Biochemist: A tyrosine on a strand of the target, a probable chorismate pyruvate-lyase from a gammaproteobacterium, offers both an aromatic ring and a hydroxyl. Our helical minibinder lies against it.

The target sequence is: MNKLTPDIADSSNRWLPLSQSSLSASSEWWDWVTDPGSLTSRLKEKSVGDFQVEVVDERWLSNLPRDLRVLFGPVADNHRFWSRKVVLSGRGEPWIQAHTILPEHSLESPLREVMELSKKPLGEFLFNHPELIRSEMDVTPVGSDTWARRSLFYLFSKPVLVAEFFLPSLLGKI

The starting binder is: MSAEERGRALLERREDRFSPLRGAIEYFVPNIYDEEELRAWAERIAEAKGLDLEEVILILKAIREEKRRERR

Here is the predicted structure of the unmutated complex.
């Protein structure tokens, strides 16, 4: 059972590198979780022209859990973090809940555009840059029946943390 | 045993505690030349993971030396 707006920092998450996770190659989630390409492009194709991005929340965070904060490198203790949560939907169904976090010092041009995306999908922005570097993927089970993945992206030498929480309707489940 | 060898041995024993961080460490440490900056980040990691600070420093330095050698 999925929560409506999951959070990377939720204490129930068990983030592990994919190679150390319990996610099996035989899992029905495997192809989605391990897809190295743009999920946005794949979802647009699946939607057959009915793809929507709903912005659920955008805010500054003054705190992050210590185990999350350390992922952003040697940043100063008093930095704020920009948080963006969206739901990616197709054909009237919510398919992926995405959460993006980046430190304030990453919000220089051109990455400042992340704050101005509105209903534009973040994946289109990131994957249009050939210099994009992506960390190895971490994954976590979510509840009893789905998964999430996360990666650090590095663009212009600045980190961006992105997680996708897959929803049952992506696989046609009720 | 050298400091680097000690750091690698510690990493092997602590790998499950470091695994979610490994990629970030590999990305950032080769470009950290200020030892005070390295120590500050190690302090945050040690606190976040419940690890000994000096062990974390040795681990970060071992990874830094490994990644710097991989650059050609």
């Amino acid at each position: 059972m999925n929560k409506l707006t999951p959070d990377i920092a939720d204490s129930s998450n068990r983030w592990l590198p994919l190679s150390q996770s319990s996610l099996s190659a035989s899992s029905e989630w495997w192809d989605w979780v391990t897809d190295p390409g743009s999920l946005t492009s794949r979802l647009k194709e699946k939607s057959v022209g009915d793809f929507q991005v709903e912005v659920v929340d955008e805010r500054w965070l003054s705190n992050l859990p210590r185990d999350l904060r350390v992922l952003f490198g040697p940043v100063a203790d008093n930095h704020r973090f920009w948080s963006r949560k969206v739901v990616l939907s197709g054909r009237g169904e919510p398919w992926i809940q995405a959460h993006t976090i980046l430190p304030e010092h990453s919000l220089e041009s051109p990455l400042r555009e992340v704050m101005e995306l509105s209903k534009k999908p973040l994946g289109e922005f990131l994957f249009n840059h050939p210099e994009l570097i992506r960390s190895e993927m971490d994954v976590t089970p979510v509840g009893s029946d789905t998964w999430a993945r996360r990666s650090l992206f590095y663009l212009f030498s600045k980190p961006v943390l992105v997680a996708e929480f897959f929803l049952p309707s992506l696989l046609g489940k009720i | 045993m050298s400091a680097e060898e000690r750091g690698r041995a510690l990493l092997e024993r602590r790998e499950d505690r470091f695994s979610p961080l490994r990629g970030a460490i590999e990305y950032f440490v080769p470009n950290i030349y200020d030892e005070e900056e390295l120590r500050a980040w190690a302090e945050r990691i040690a606190e976040a993971k419940g690890l000994d600070l000096e062990e974390v420093i040795l681990i970060l330095k071992a990874i830094r030396e490994e990644k710097r050698r991989e650059r050609r």

Structural biologist: All the structures and effects on binding here are computed, not measured. The binder's second helix meets that tyrosine, Tyr154, along with target Leu71 and Phe72. Its third helix runs along target residues Arg66 to Asp77.

Biochemist: What does Ala24→Val + Tyr27→Met + Glu47→Tyr do to the binder?

Structural biologist: It ranks worse than the start, with no reliable pose. Originally, Ala24 touches target Leu71, Tyr27 rests against Tyr154, and Glu47 forms a salt bridge with Arg66. Any of the three substitutions could be responsible.

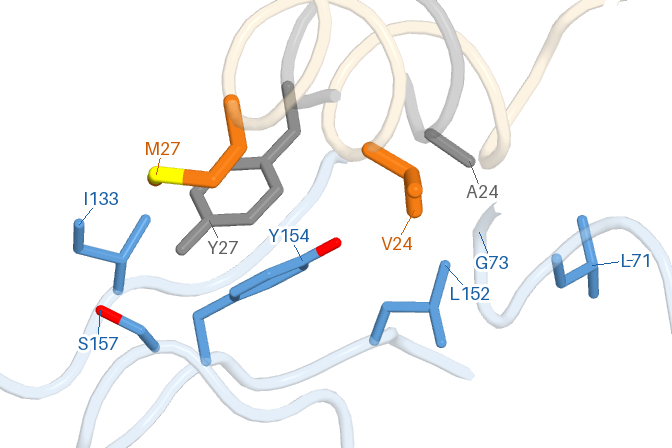
Ala24→Val and Tyr27→Met near target Leu71 and Tyr154, with old side chains gray, new ones orange and target residues blue. Only one of the repeated predictions is pictured each time, with dashes for its possible hydrogen bonds; a bond that most other predictions lack is treated as absent in the text.

Biochemist: And Glu15→Arg + Tyr27→Arg + Ala48→Ser?

Structural biologist: This is a far poorer predicted binder, again without a dependable pose. Glu15 only grazes target Gln20, so I suspect losing the ring against Tyr154 or adding polarity beside Arg66, but the effects are inseparable.

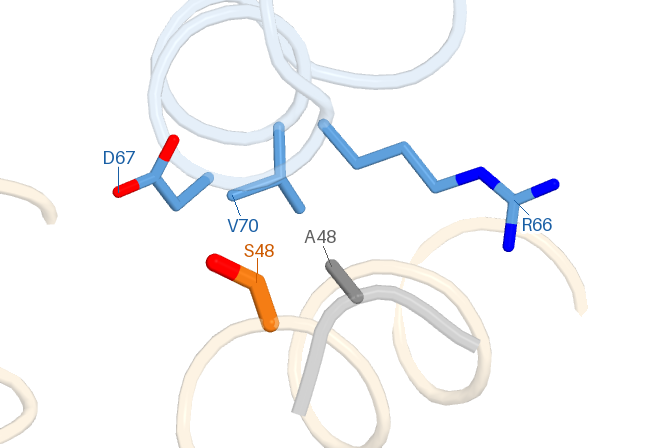
Ala48→Ser beside target Arg66, Asp67 and Val70.

Biochemist: How about Ser19→Gly + Phe28→Leu?

Structural biologist: It ranks better and becomes the current lead. Gly19 gives up serine's hydrogen bond to target Gln20. Leu28 keeps phenylalanine's contacts with Phe72, Tyr154 and Pro159, dropping Gly73. Binder Pro20 now reaches Asp138, and the backbone at Gly23 and Ala24 hydrogen-bonds to Tyr154. A smaller side chain or a more flexible loop may let the helix settle closer.

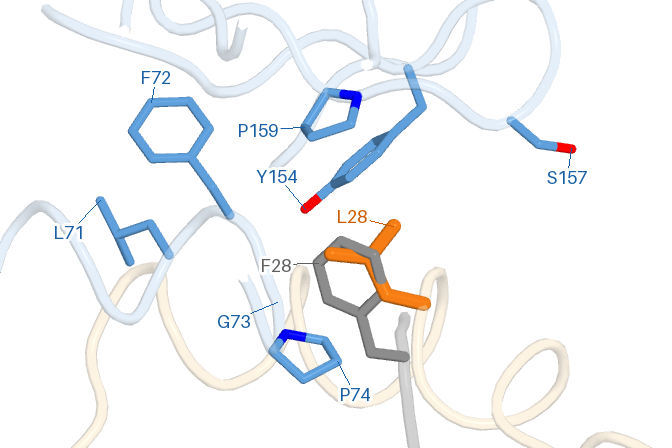
Phe28→Leu among target Phe72, Tyr154 and Pro159.

Biochemist: From that lead, what about Tyr27→His?

Structural biologist: The predicted effect is negative. Both rings touch target Ile133 and Tyr154, but the smaller, more polar histidine probably covers them less well. Binder Arg44 also ends up near the like-charged target Arg69.

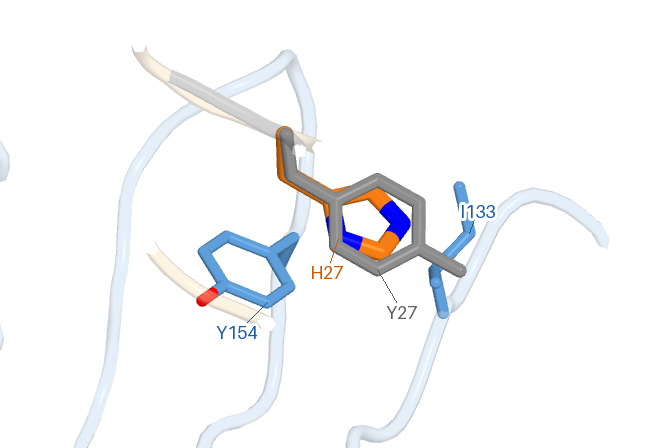
Tyr27→His against target Ile133 and Tyr154.

Biochemist: What happens with Ala48→Gly?

Structural biologist: It is expected to hurt badly, and no convincing pose emerges. Alanine sits against target Arg66. Glycine removes that methyl group and may also loosen the helix.

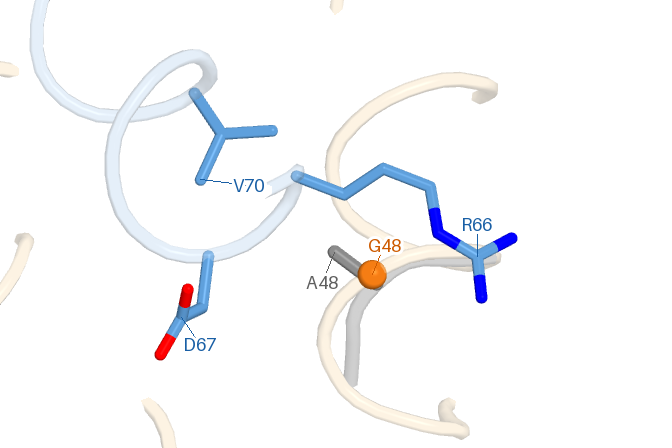
Ala48→Gly overlaid on the earlier pose, near target Arg66 and Val70.

Biochemist: And Arg44→Leu?

Structural biologist: That ranks far worse. Arginine hydrogen-bonds to the backbone of target Val75, touches Ala76 and pairs with Asp77. Leucine instead leans on Val70, Gly73 and Pro74, while other contacts, including binder Ala24 with Leu71, disappear. Nonpolar packing apparently cannot replace a polar link to this loop.

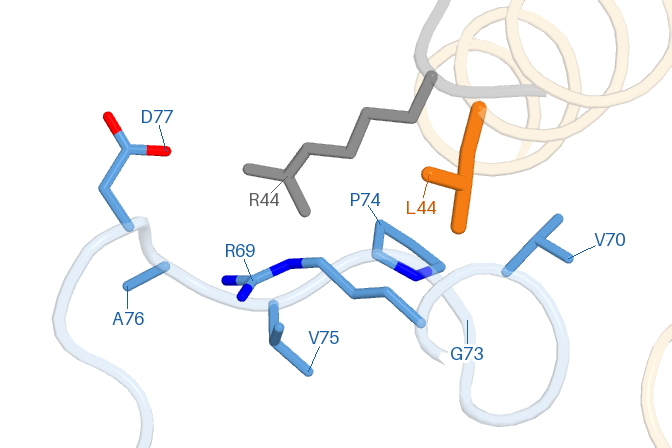
Arg44→Leu beside target Val70, Pro74, Val75 and Asp77.

Biochemist: What about Pro20→Trp + Arg44→Ile?

Structural biologist: The predicted effect is strongly negative. Tryptophan, despite its size, touches the same target residues as proline, Leu71 and Asp138. Isoleucine meets Val70 and Pro74 but loses arginine's polar links. That resembles Leu44, though tryptophan may contribute.

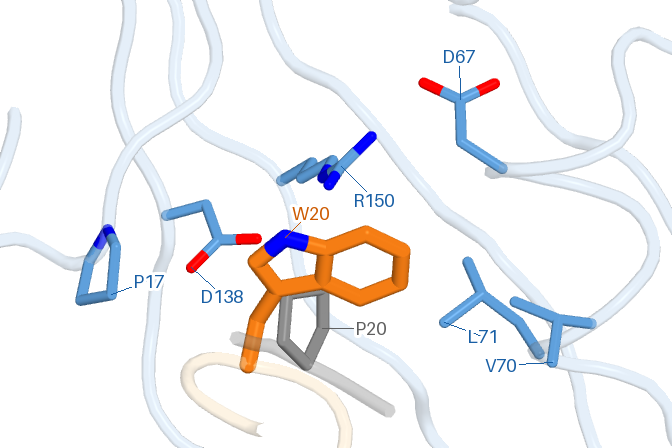
Pro20→Trp near target Leu71, Asp138 and Arg150.

Biochemist: How does Leu28→Met + Arg44→Leu fare?

Structural biologist: It ranks far below the current lead. Leu44 again trades polar links for packing, which was costly by itself. Met28 keeps only target Tyr154, losing Phe72 and Pro159.

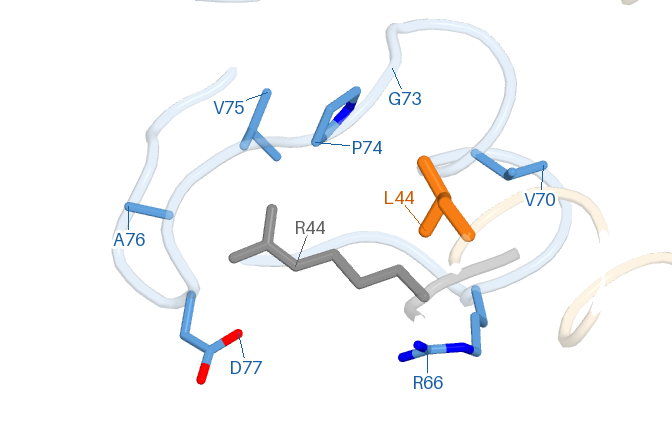
Arg44→Leu near target Gly73, Pro74, Val75 and Asp77.

Biochemist: And Pro20→Glu + Leu28→His?

Structural biologist: This variant is a much poorer predicted binder. Glu20 gains a salt bridge with target Arg150 and a hydrogen bond to the Leu152 backbone, but leaves Leu71 and approaches the negative Asp138. His28 exchanges Phe72 and Pro159 for Gly73, and both backbone bonds to Tyr154 vanish. The new polar contacts seem not to repay these losses.

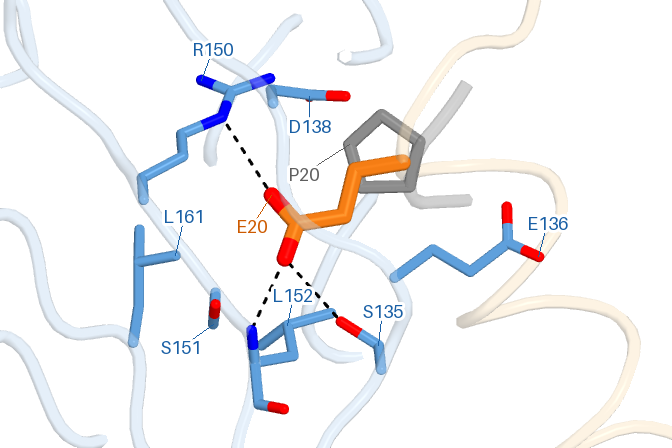
Pro20→Glu among target Asp138, Arg150 and Leu152.

Biochemist: What does Leu28→Met do alone?

Structural biologist: It ranks worse. Methionine retains target Phe72 and Tyr154 but touches Gly73 instead of Pro159. Leucine's compact, branched shape may fit better than a flexible chain.

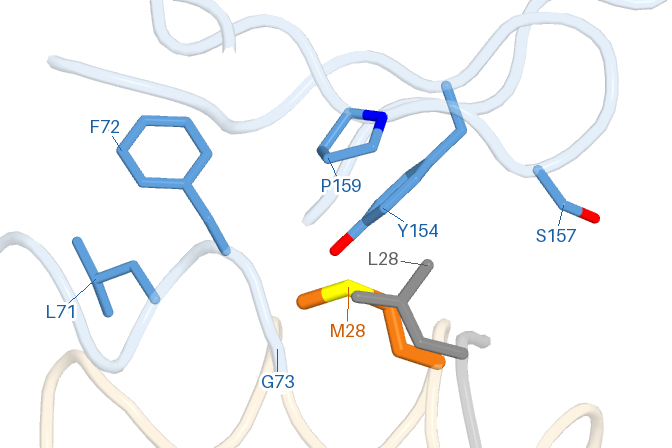
Leu28→Met among target Phe72, Gly73, Tyr154 and Pro159.

Biochemist: And Pro20→Glu alone?

Structural biologist: The predicted effect is large and negative, with no trustworthy pose. Proline lies against target Leu71 and Asp138, so a carboxylate there plausibly suffers from both a greasy neighbour and a like charge.

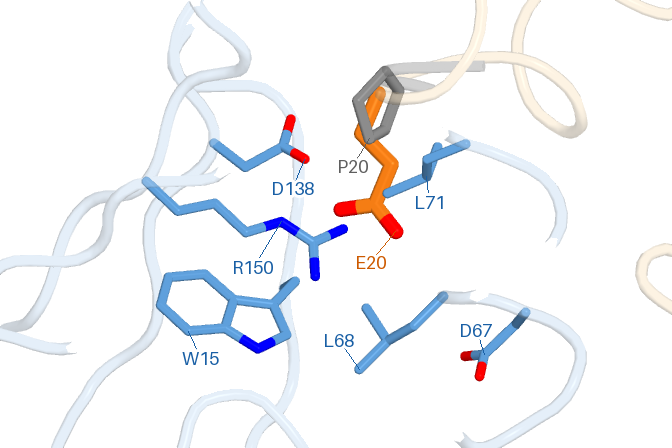
Pro20→Glu overlaid on the earlier pose, near target Leu71, Asp138 and Arg150.

Biochemist: What comes of Pro20→Phe + Glu37→Tyr + Trp41→Thr?

Structural biologist: It ranks far worse, and its placement is uncertain. Besides changing position 20, it alters two residues touching target Pro74. Trp41 also covers Gly73 and hydrogen-bonds to the Val70 backbone. Threonine probably cannot do both, but its share of the damage is unknown.

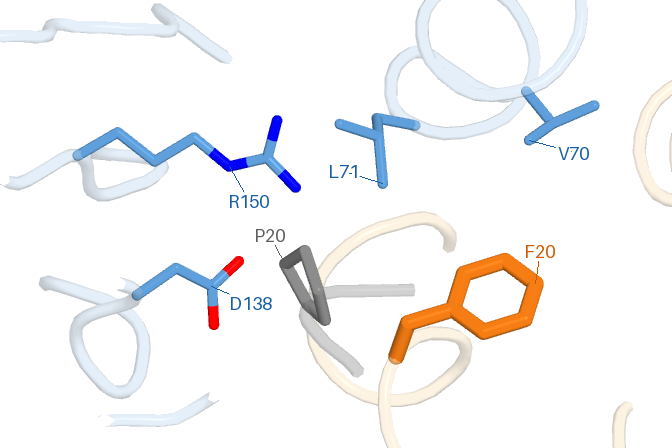
Pro20→Phe overlaid on the earlier pose, near target Leu71 and Asp138.

Biochemist: How about Ala24→Leu + Ala48→Arg?

Structural biologist: Together they are expected to hurt greatly, and no reliable pose results. Ala24 sits close to target Leu71 and Tyr154, perhaps leaving little room for leucine. Arg48 would put bulk and positive charge beside Arg66. Either could explain it.

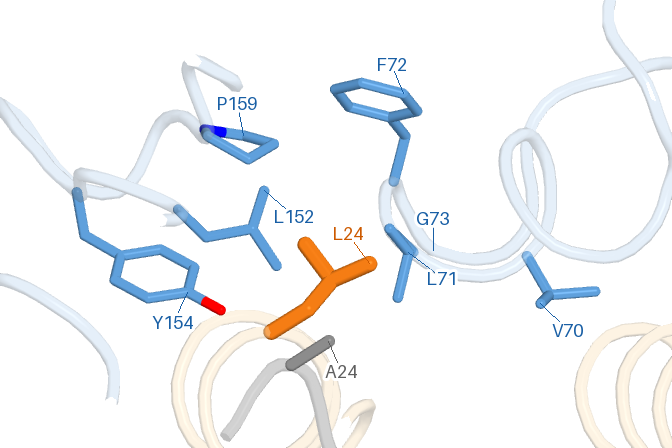
Ala24→Leu overlaid on the earlier pose, near target Leu71, Phe72 and Tyr154.

Biochemist: And Glu15→Gln?

Structural biologist: It ranks about level, so the current lead stays. Glutamate has no lasting target contact and glutamine merely brushes Gln20, so this charge seems unimportant.

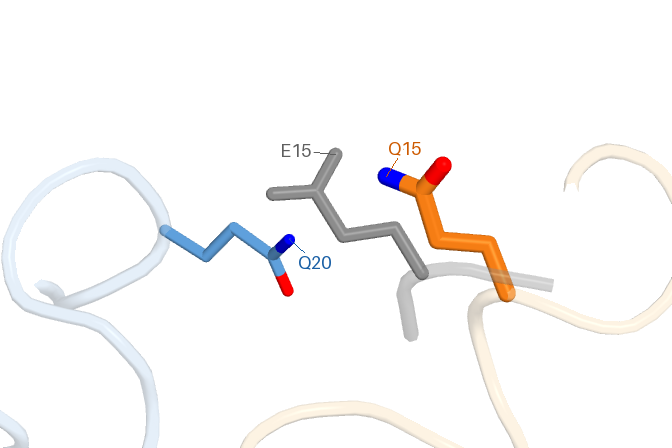
Glu15→Gln near target Gln20.

Biochemist: What does Arg44→Gln do?

Structural biologist: It gives a better predicted binder and is carried forward. Glutamine keeps the hydrogen bond to the target Val75 backbone while giving up Ala76 and the Asp77 salt bridge. Binder Gly23 also loses its bond to Tyr154. Since leucine and isoleucine both lack the Val75 bond, I infer that it matters more than the charge. The contacts don't explain why glutamine beats arginine.

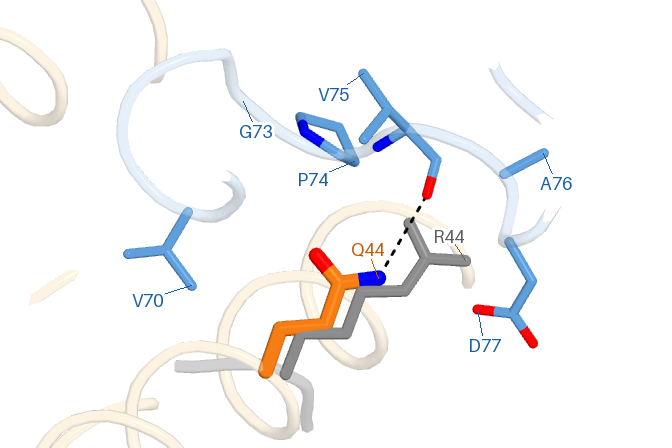
Arg44→Gln beside target Val75, Ala76 and Asp77.

Biochemist: On that background, what about Arg14→Tyr + Arg17→Glu + Pro20→Leu?

Structural biologist: The predicted effect is positive, making this the current lead. Leu20 keeps proline's contacts, by now target Leu71, Asp138 and Arg150, and adds Met137, Ser151 and Leu152. Binder Asp16 gains a hydrogen bond to Gln20. Positions 14 and 17 make no stable target contact before or after. Leucine's wider packing is the likeliest explanation, though it is never tested alone.

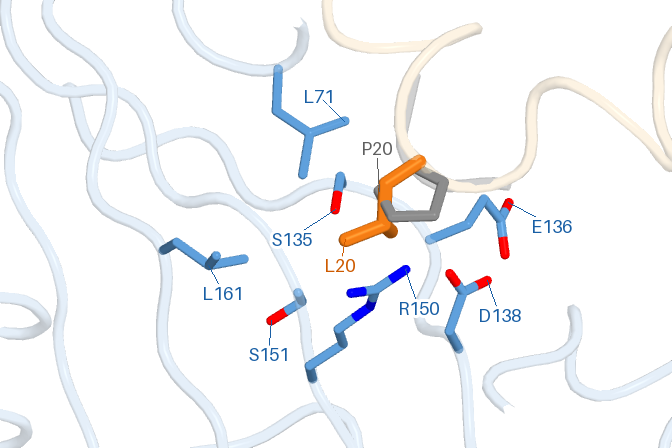
Pro20→Leu among target Leu71, Asp138, Arg150 and Ser151.

Biochemist: And Ala24→Met + Leu28→Tyr + Ala48→Ser?

Structural biologist: That ranks much worse. Met24 adds target Leu152 but loses the backbone bond to Tyr154. Tyr28 leaves Phe72 and hydrogen-bonds to the Ser157 backbone, while Ser48 adds a bond to the Arg66 backbone. Elsewhere some bonds form, but binder Asn31 and Trp41 lose theirs to Ser157 and Val70. The larger side chains may displace the helices, though no single substitution can be blamed.

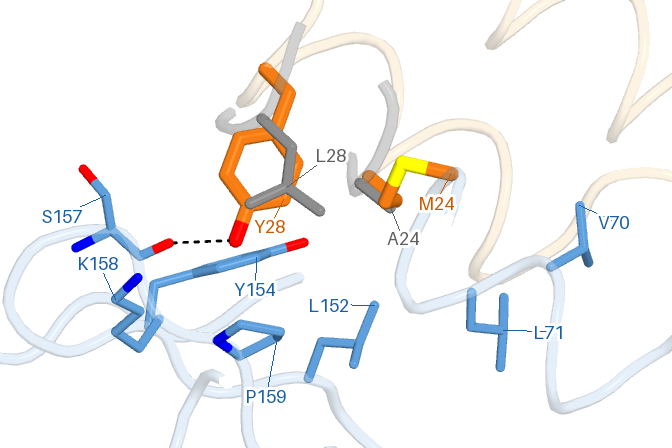
Leu28→Tyr and Ala24→Met near target Leu71, Leu152, Tyr154 and Ser157.

Biochemist: Which design comes out best overall?

Structural biologist: The one combining Arg14→Tyr + Arg17→Glu + Ser19→Gly + Pro20→Leu + Phe28→Leu + Arg44→Gln. It ranks far better than the start, with a confidently predicted interface.

Its sequence is: MSAEERGRALLERYEDEFGLLRGAIEYLVPNIYDEEELRAWAEQIAEAKGLDLEEVILILKAIREEKRRERR

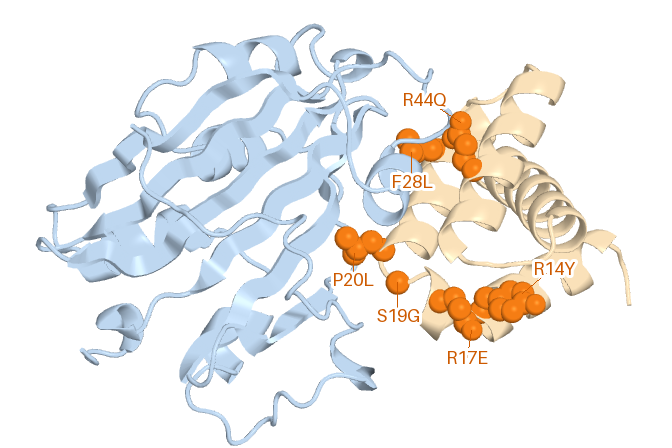
The whole final complex, with the target pale blue, the binder pale orange and side chains differing from the start as orange spheres.

Biochemist: So what does this target want from a binder?

Structural biologist: The predictions favor a closely fitted, largely nonpolar second helix. That means leucine at 20 between target Leu71 and the strands, Leu21 against Val70 and Leu71, a small Ala24, tyrosine at 27 over Ile133 and Tyr154, and leucine at 28 against Phe72 and Tyr154.

On the third helix, they favor Trp41 across target Gly73 and Pro74, a hydrogen-bond donor such as glutamine at 44 for the Val75 backbone, and alanine at 48, with Glu47 pairing with Arg66. Support for Leu21, Ala24, Trp41 and Glu47 comes only from contacts or combined substitutions.

They disfavor glutamate at 20, histidine at 27, methionine at 28, a nonpolar residue at 44 and glycine at 48, and probably extra bulk at 24. In these models, a new hydrogen bond or salt bridge is a poor trade when the existing fit is disturbed.